# Nanobody replacements against a Ralstonia aspartic protease

The nanobody covers a surface of a Ralstonia aspartic protease formed by strands and neighboring loops, where aromatic and aliphatic side chains mix with polar ones. All structures and outcomes here are computed, and none has been measured.

Target sequence: MKITKITGKKSFLFAVATAGMLIAGYASAQQSVELTGKNLTANCVRFYVNGNQDVKPGDTRLLGTVKSKQTFMGSIFKSRTCGGAAIQNFWYTTNTAAKQTWNPPYAAKN

Starting nanobody: EVQLAESGGGLVEPGGSLRLSCAASGRTFSSLHMGWGRQAPGKQRELVATILTNGKTYYVDSVKGRFTISRDNAKNTVYLQMNSLKPEDTAVYYCNAQRPEDGGYRYVSWGQGTQVTVSS

Numbering runs sequentially along each chain, with no antibody scheme applied. Initially, binder H33 (CDR1), L52 (CDR2) and Q98 (CDR3) gather around target W91. In CDR2, T50 touches target M73 and hydrogen-bonds to N89, while Y58 rests against target Y48 and M73. Binder Y105 meets target Q88 and P105.

The framework also takes part. Its L47 lies along target residues 86 to 89, with a backbone hydrogen bond to A86. Its E46 touches target A85, Q44 hydrogen-bonds to target K78, and D61 forms a salt bridge with target R46 and a hydrogen bond with N52.

All replacements are in the binder. Each variant is made from and compared with the running best, initially the starting nanobody.

## Y to F at position 58, G to A at position 104

Predicted affinity decreases sharply. Position 58, facing target Y48 and M73, loses its hydroxyl, while G104, which grazes target N89 and W91, gains a methyl group that may restrict CDR3. The variant cannot be placed reliably, and the two effects are inseparable.

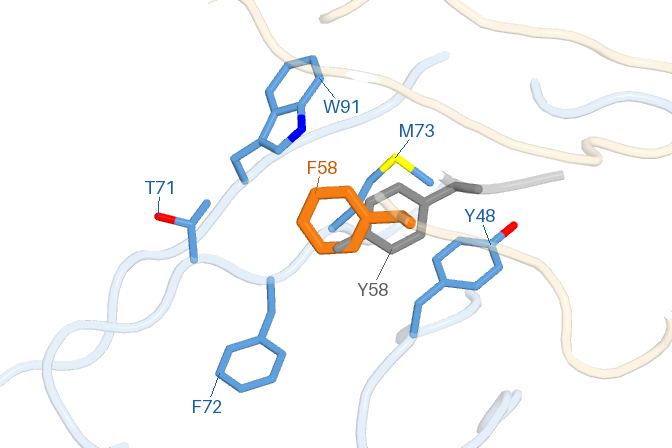
Y to F at position 58 near target Y48 and M73, with the old side chain gray, the new one orange and target residues blue. Dashes in these pictures mark polar contacts in a single prediction; the text goes by what most predictions agree on, which may be fewer bonds.

## L to M at position 52, Q to E at position 98

A large increase in predicted affinity makes this variant the running best. The binder settles differently, and the longer, flexible M52 reaches target T71 while keeping contact with W91. E98 still lies against W91 but adds hydrogen bonds to it and to target N89, plausibly because a carboxylate is a strong acceptor. Either replacement could contribute.

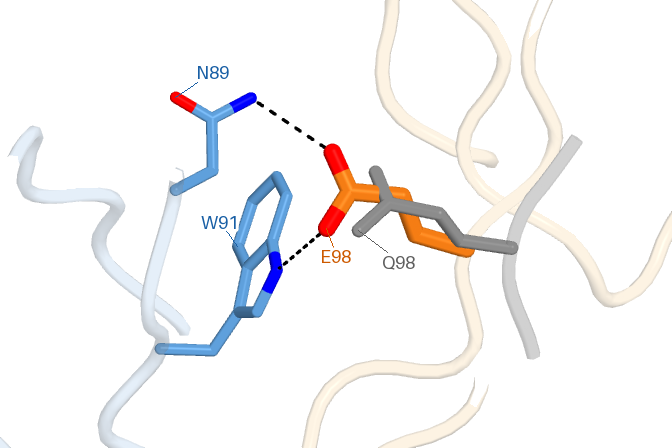
Q to E at position 98, beside target N89 and W91.

## M to H at position 52, D to N at position 102

This pair greatly decreases predicted affinity and leaves the binding geometry uncertain. A rigid, polar histidine may fit against target T71 and W91 less readily than methionine. D102 in CDR3 has no lasting target contact, although losing its charge could matter indirectly.

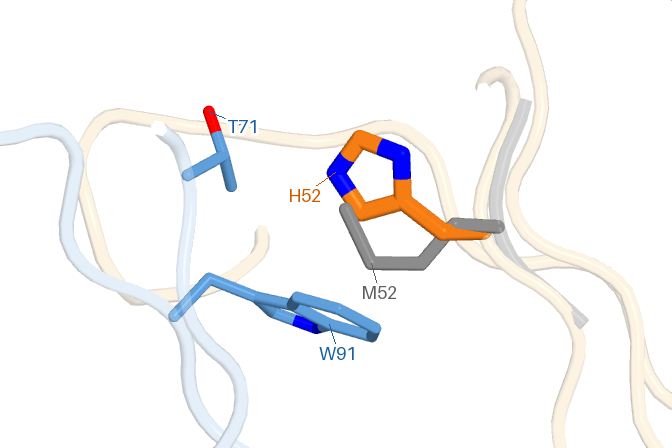
M to H at position 52 near target T71 and W91, with the variant superimposed on the earlier pose.

## E to I at position 98, P to F at position 100

Predicted affinity drops steeply, and no dependable complex emerges. An isoleucine side chain cannot make the hydrogen bonds that E98 forms with target N89 and W91. P100 is not a regular contact, but removing its backbone constraint may also disturb CDR3.

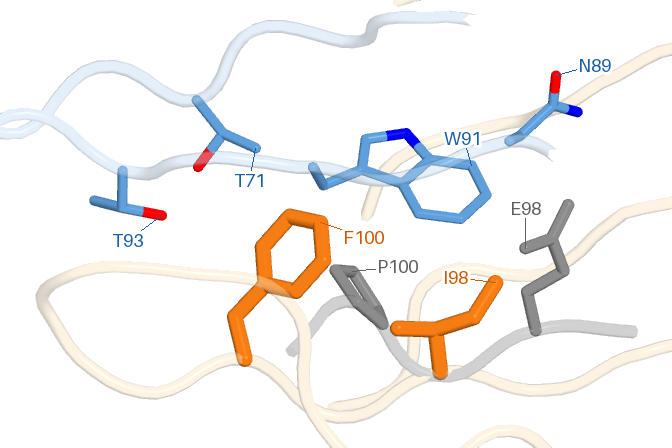
E to I at position 98 and P to F at position 100, with target T71, N89, W91 and T93.

## P to K at position 100, E to Y at position 101

The result is a large decrease in predicted affinity. Neither CDR3 position engages the target consistently before or after, so contacts do not explain the loss. Altered loop shape or the more positive charge might.

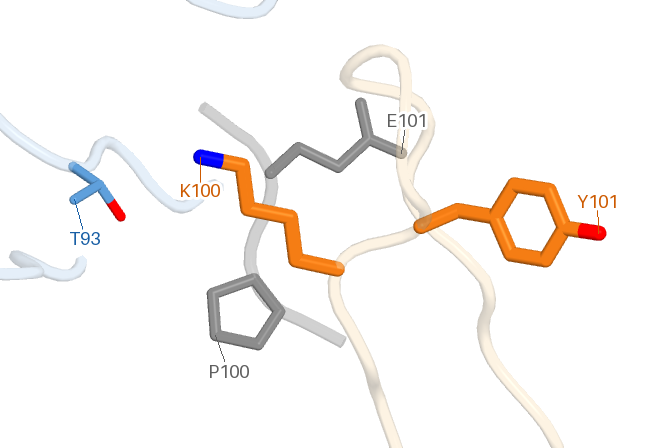
P to K at position 100 and E to Y at position 101 near target T93, with the old binder superimposed on the new pose.

## H to I at position 33, D to S at position 102

Predicted affinity decreases. I33 touches target W91 as H33 does, but binder T50 loses the contact it has with that ring in the running best. A branched side chain may fit this cluster less well than a flat imidazole. Position 102 stays uninvolved with the target, though an indirect effect remains possible.

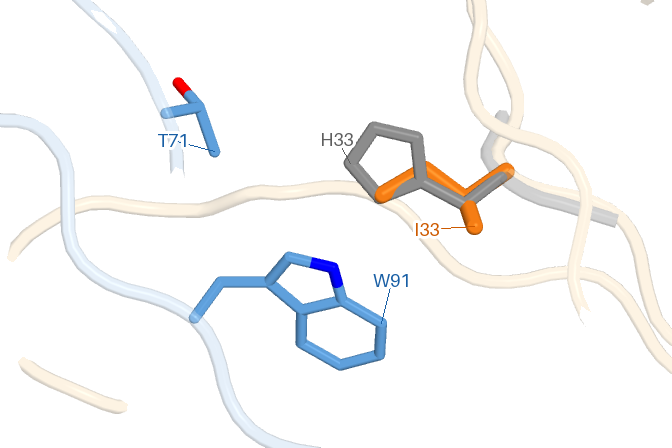
H to I at position 33, beside target T71 and W91.

## R to Y at position 99, R to Y at position 106

Predicted affinity increases, and both tyrosines enter the running best. As the binder repositions, CDR3 position 106 exchanges contact with target Q88 for contact with W91, whose indole offers a broad surface to another aromatic ring. Neither residue at 99 holds a target contact, making Y106 the likelier, though unproven, contributor.

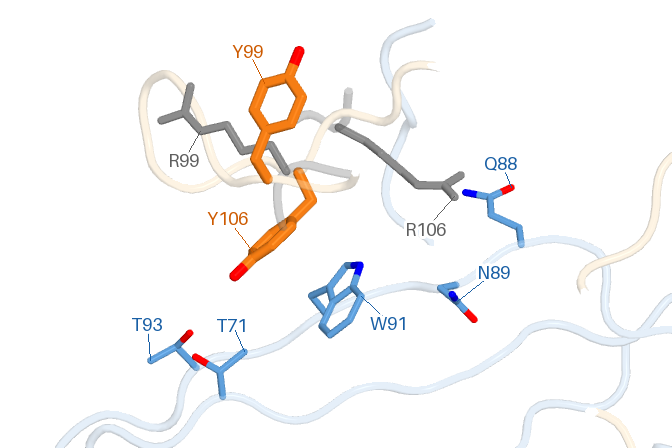
R to Y at positions 99 and 106, with target Q88, N89 and W91.

## Y to W at position 58, Y to W at position 107

With these replacements, predicted affinity decreases greatly and the binder has no well-defined placement. The larger indole at 58 may overfill the space beside target Y48 and M73. Y107 in CDR3 has no persistent target contact to lose.

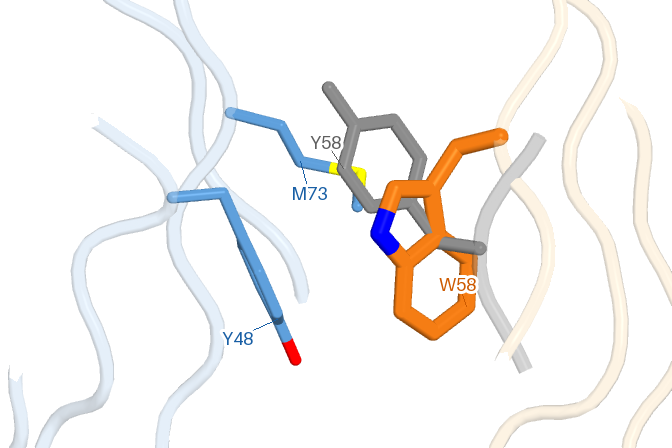
Y to W at position 58, beside target Y48 and M73.

## Y to Q at position 106, V to D at position 108

Predicted affinity falls a long way. Where Y106 rests against target W91, Q106 only brushes it and target N89, F90 and K109. Position 108, previously out of steady contact, now grazes K109. The binder moves, regaining a hydrogen bond from its Q44 to target K78 but losing contact between its L47 and target N89. The missing aromatic contact is a plausible cause.

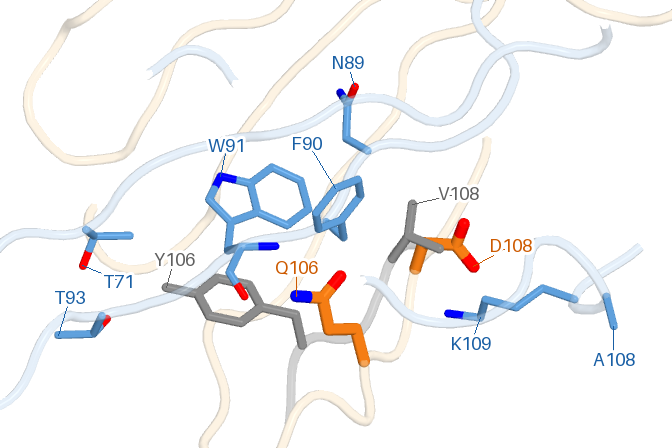
Y to Q at position 106 and V to D at position 108, with target N89, F90, W91 and K109.

## H to Q at position 33, Y to R at position 58

The variant shows a large decrease in predicted affinity, without a trustworthy bound structure. It removes rings from both target W91 and the Y48 and M73 patch. Flexible polar side chains may cover these surfaces poorly, but the loss cannot be assigned to either one.

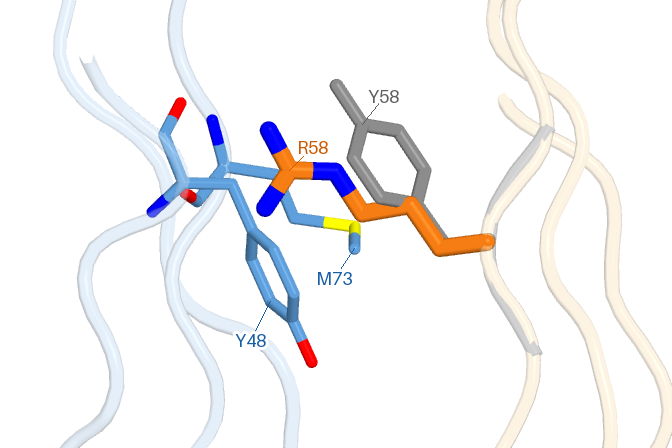
Y to R at position 58 near target Y48 and M73, with the variant superimposed on the earlier pose.

## E to Q at position 98, Y to R at position 106

Restoring these starting residues strongly decreases predicted affinity. In a shifted complex, Q98 hydrogen-bonds to target W91 but loses the bond to N89 and the close fit against the indole. R106 gives up the W91 contact. Since M52 and Y99 remain, the comparison supports the value of E98 and Y106 as a pair.

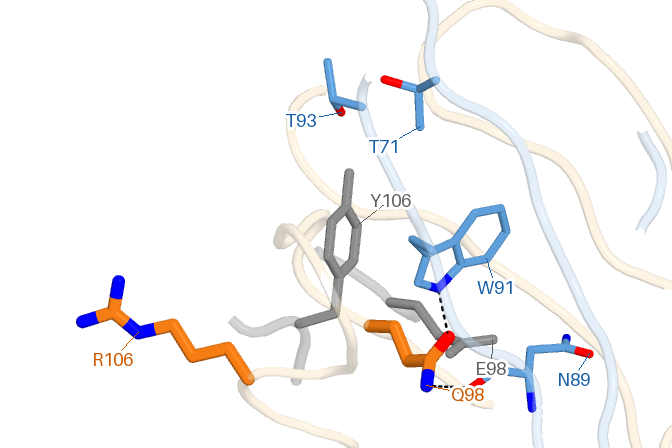
E to Q at position 98 and Y to R at position 106, with target N89 and W91.

## T to L at position 50, S to T at position 109

Predicted affinity is far lower, and the binder's position is unresolved. T50 fits against target M73 and W91 while hydrogen-bonding to N89. Leucine adds bulk and lacks the hydroxyl, so it is a likelier cause than the conservative replacement at 109, a CDR3 position without regular target contact.

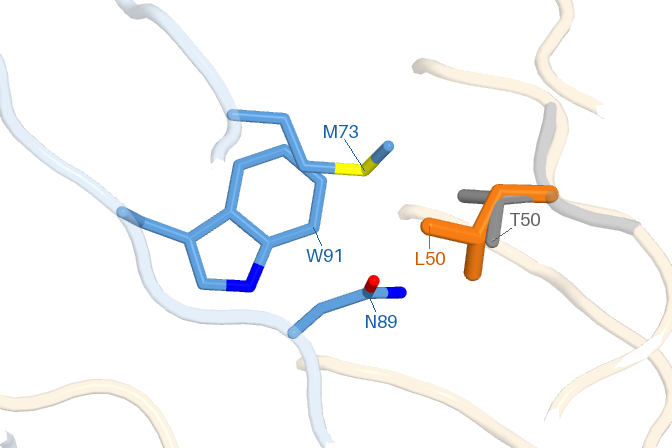
T to L at position 50 near target M73, N89 and W91, with the variant superimposed on the earlier pose.

## Y to I at position 58, Y to W at position 107

Predicted affinity is essentially unchanged, and the running best stands. I58 preserves contact with target Y48 and M73, suggesting that an aliphatic side chain can serve here. W107 reaches target K109 and N110. Binder Y106 and V108 newly touch target A108, and Y106 forms a backbone hydrogen bond with K109, all without net benefit. This variant differs from the double tryptophan variant only at 58, which implicates W58 in that earlier loss.

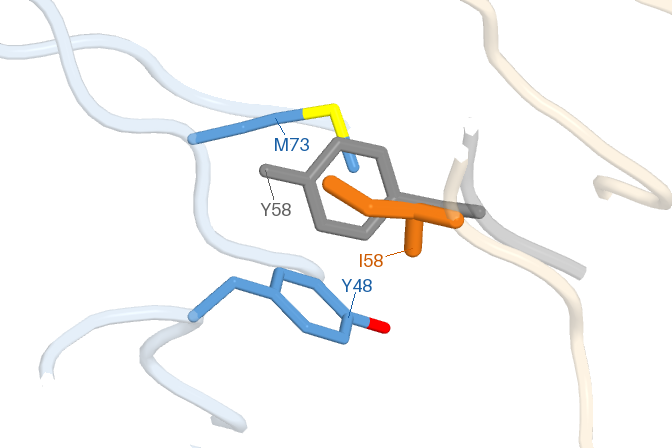
Y to I at position 58, beside target Y48 and M73.

## Y to R at position 105, Y to E at position 107

An increase in predicted affinity carries both replacements into the running best. Y105 has by now lost its initial target contacts, and neither CDR3 position maintains any before or after the change. The contacts therefore leave the gain unexplained, though charged residues may suit an exposed stretch of loop.

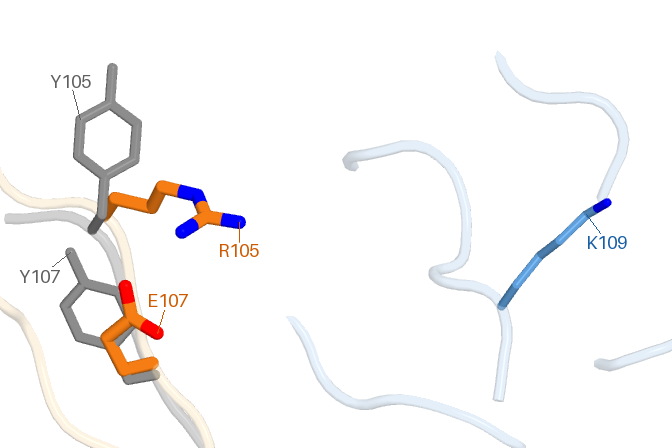
Y to R at position 105 and Y to E at position 107, with target K109.

## T to I at position 50, Y to F at position 106

Predicted affinity decreases markedly, with no reliable arrangement of the two chains. Isoleucine keeps threonine's branching but cannot supply its side-chain hydrogen bond to target N89. F106 retains a ring that could meet target W91, which points toward position 50, although the tyrosine hydroxyl may matter too.

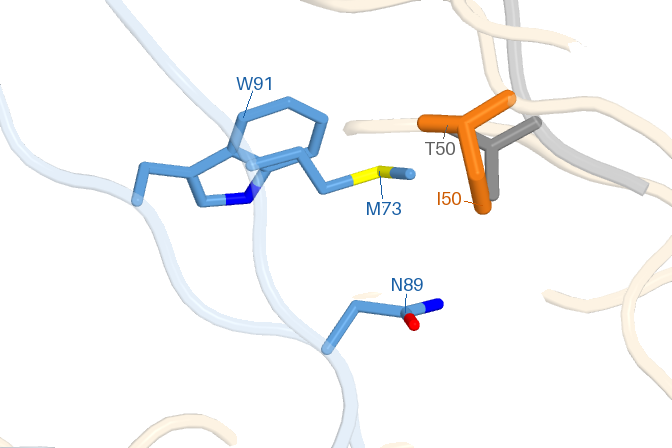
T to I at position 50, beside target M73, N89 and W91.

## H to V at position 33, Y to K at position 58

A large decrease in predicted affinity follows, and the model cannot settle on a complex. Valine offers target W91 less surface than histidine, while lysine brings a charge to the largely nonpolar Y48 and M73 patch. Either could be responsible.

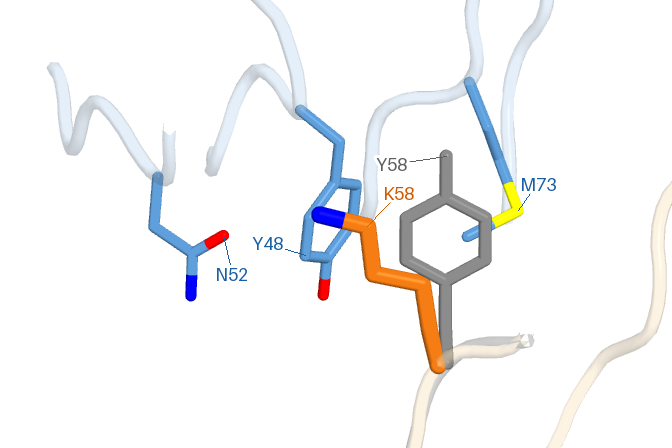
Y to K at position 58 near target Y48, N52 and M73, with the variant superimposed on the earlier pose.

## T to R at position 50, Y to S at position 106

Here predicted affinity decreases substantially, and the bound orientation is uncertain. Arginine is probably too large for the space T50 occupies among target M73, N89 and W91. Serine also removes the ring that Y106 lays against W91.

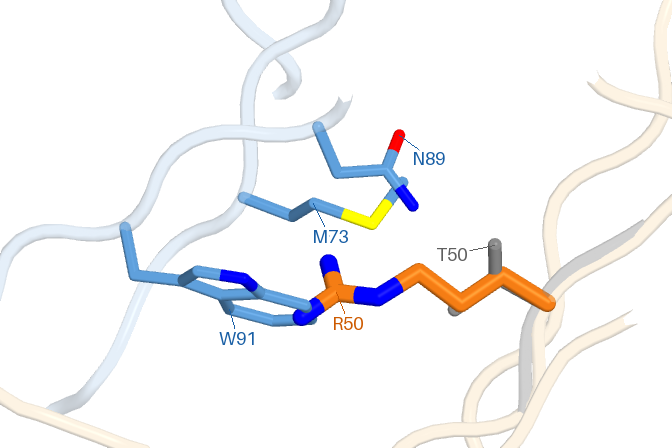
T to R at position 50 near target M73, N89 and W91, with the variant superimposed on the earlier pose.

## Y to F at position 58, P to L at position 100

Predicted affinity stays about level, so the running best is retained. F58 keeps the contacts with target Y48 and M73, and L100, like proline, has no lasting target partner. The hydroxyl and the proline both appear dispensable here. The first variant's loss may therefore reflect A104 or the different starting background.

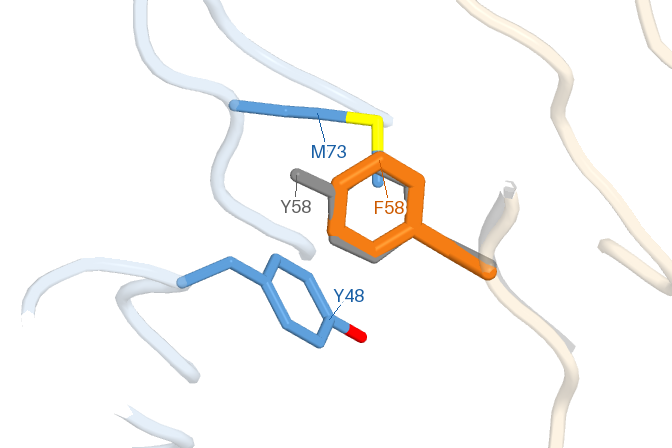
Y to F at position 58, beside target Y48 and M73.

## The resulting design and what the target favors

The best design carries L to M at position 52, Q to E at 98, R to Y at 99 and 106, Y to R at 105 and Y to E at 107. Its predicted affinity is far above that of the starting nanobody, and its interface is modelled with confidence.

Final nanobody: EVQLAESGGGLVEPGGSLRLSCAASGRTFSSLHMGWGRQAPGKQRELVATIMTNGKTYYVDSVKGRFTISRDNAKNTVYLQMNSLKPEDTAVYYCNAEYPEDGGRYEVSWGQGTQVTVSS

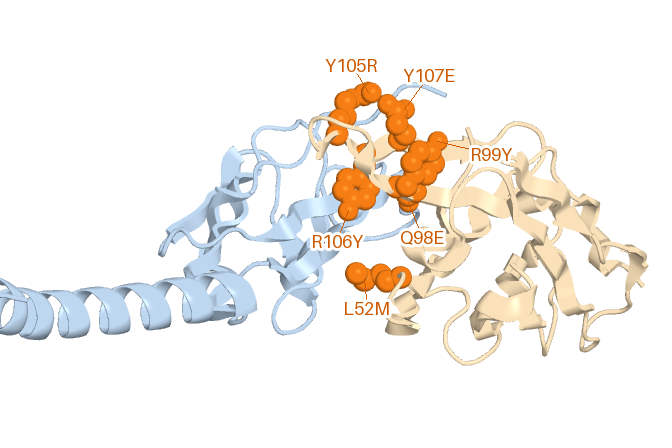
The whole final complex, with the target pale blue, the binder pale orange and side chains that differ from the start as orange spheres.

The predictions favor a binder that surrounds target W91: histidine at 33, a flexible hydrophobic methionine at 52, tyrosine at 106, and glutamate at 98 to hydrogen-bond with both W91 and N89. Position 50 appears to need a small hydroxyl-bearing side chain, with threonine bridging target M73, N89 and W91. At 58, tyrosine, phenylalanine or isoleucine can cover target Y48 and M73. Framework E46 and L47 persist along target residues 85 to 89, although neither is varied.

The predictions disfavor tryptophan at 58. Less certainly, because replacements come in pairs, they argue against a positive charge at 58, larger residues at 50, histidine at 52, and giving up the carboxylate at 98 or the rings at 33 and 106. Added contacts around target K109 bring no evident predicted gain, so the priority is a close fit around W91 and N89.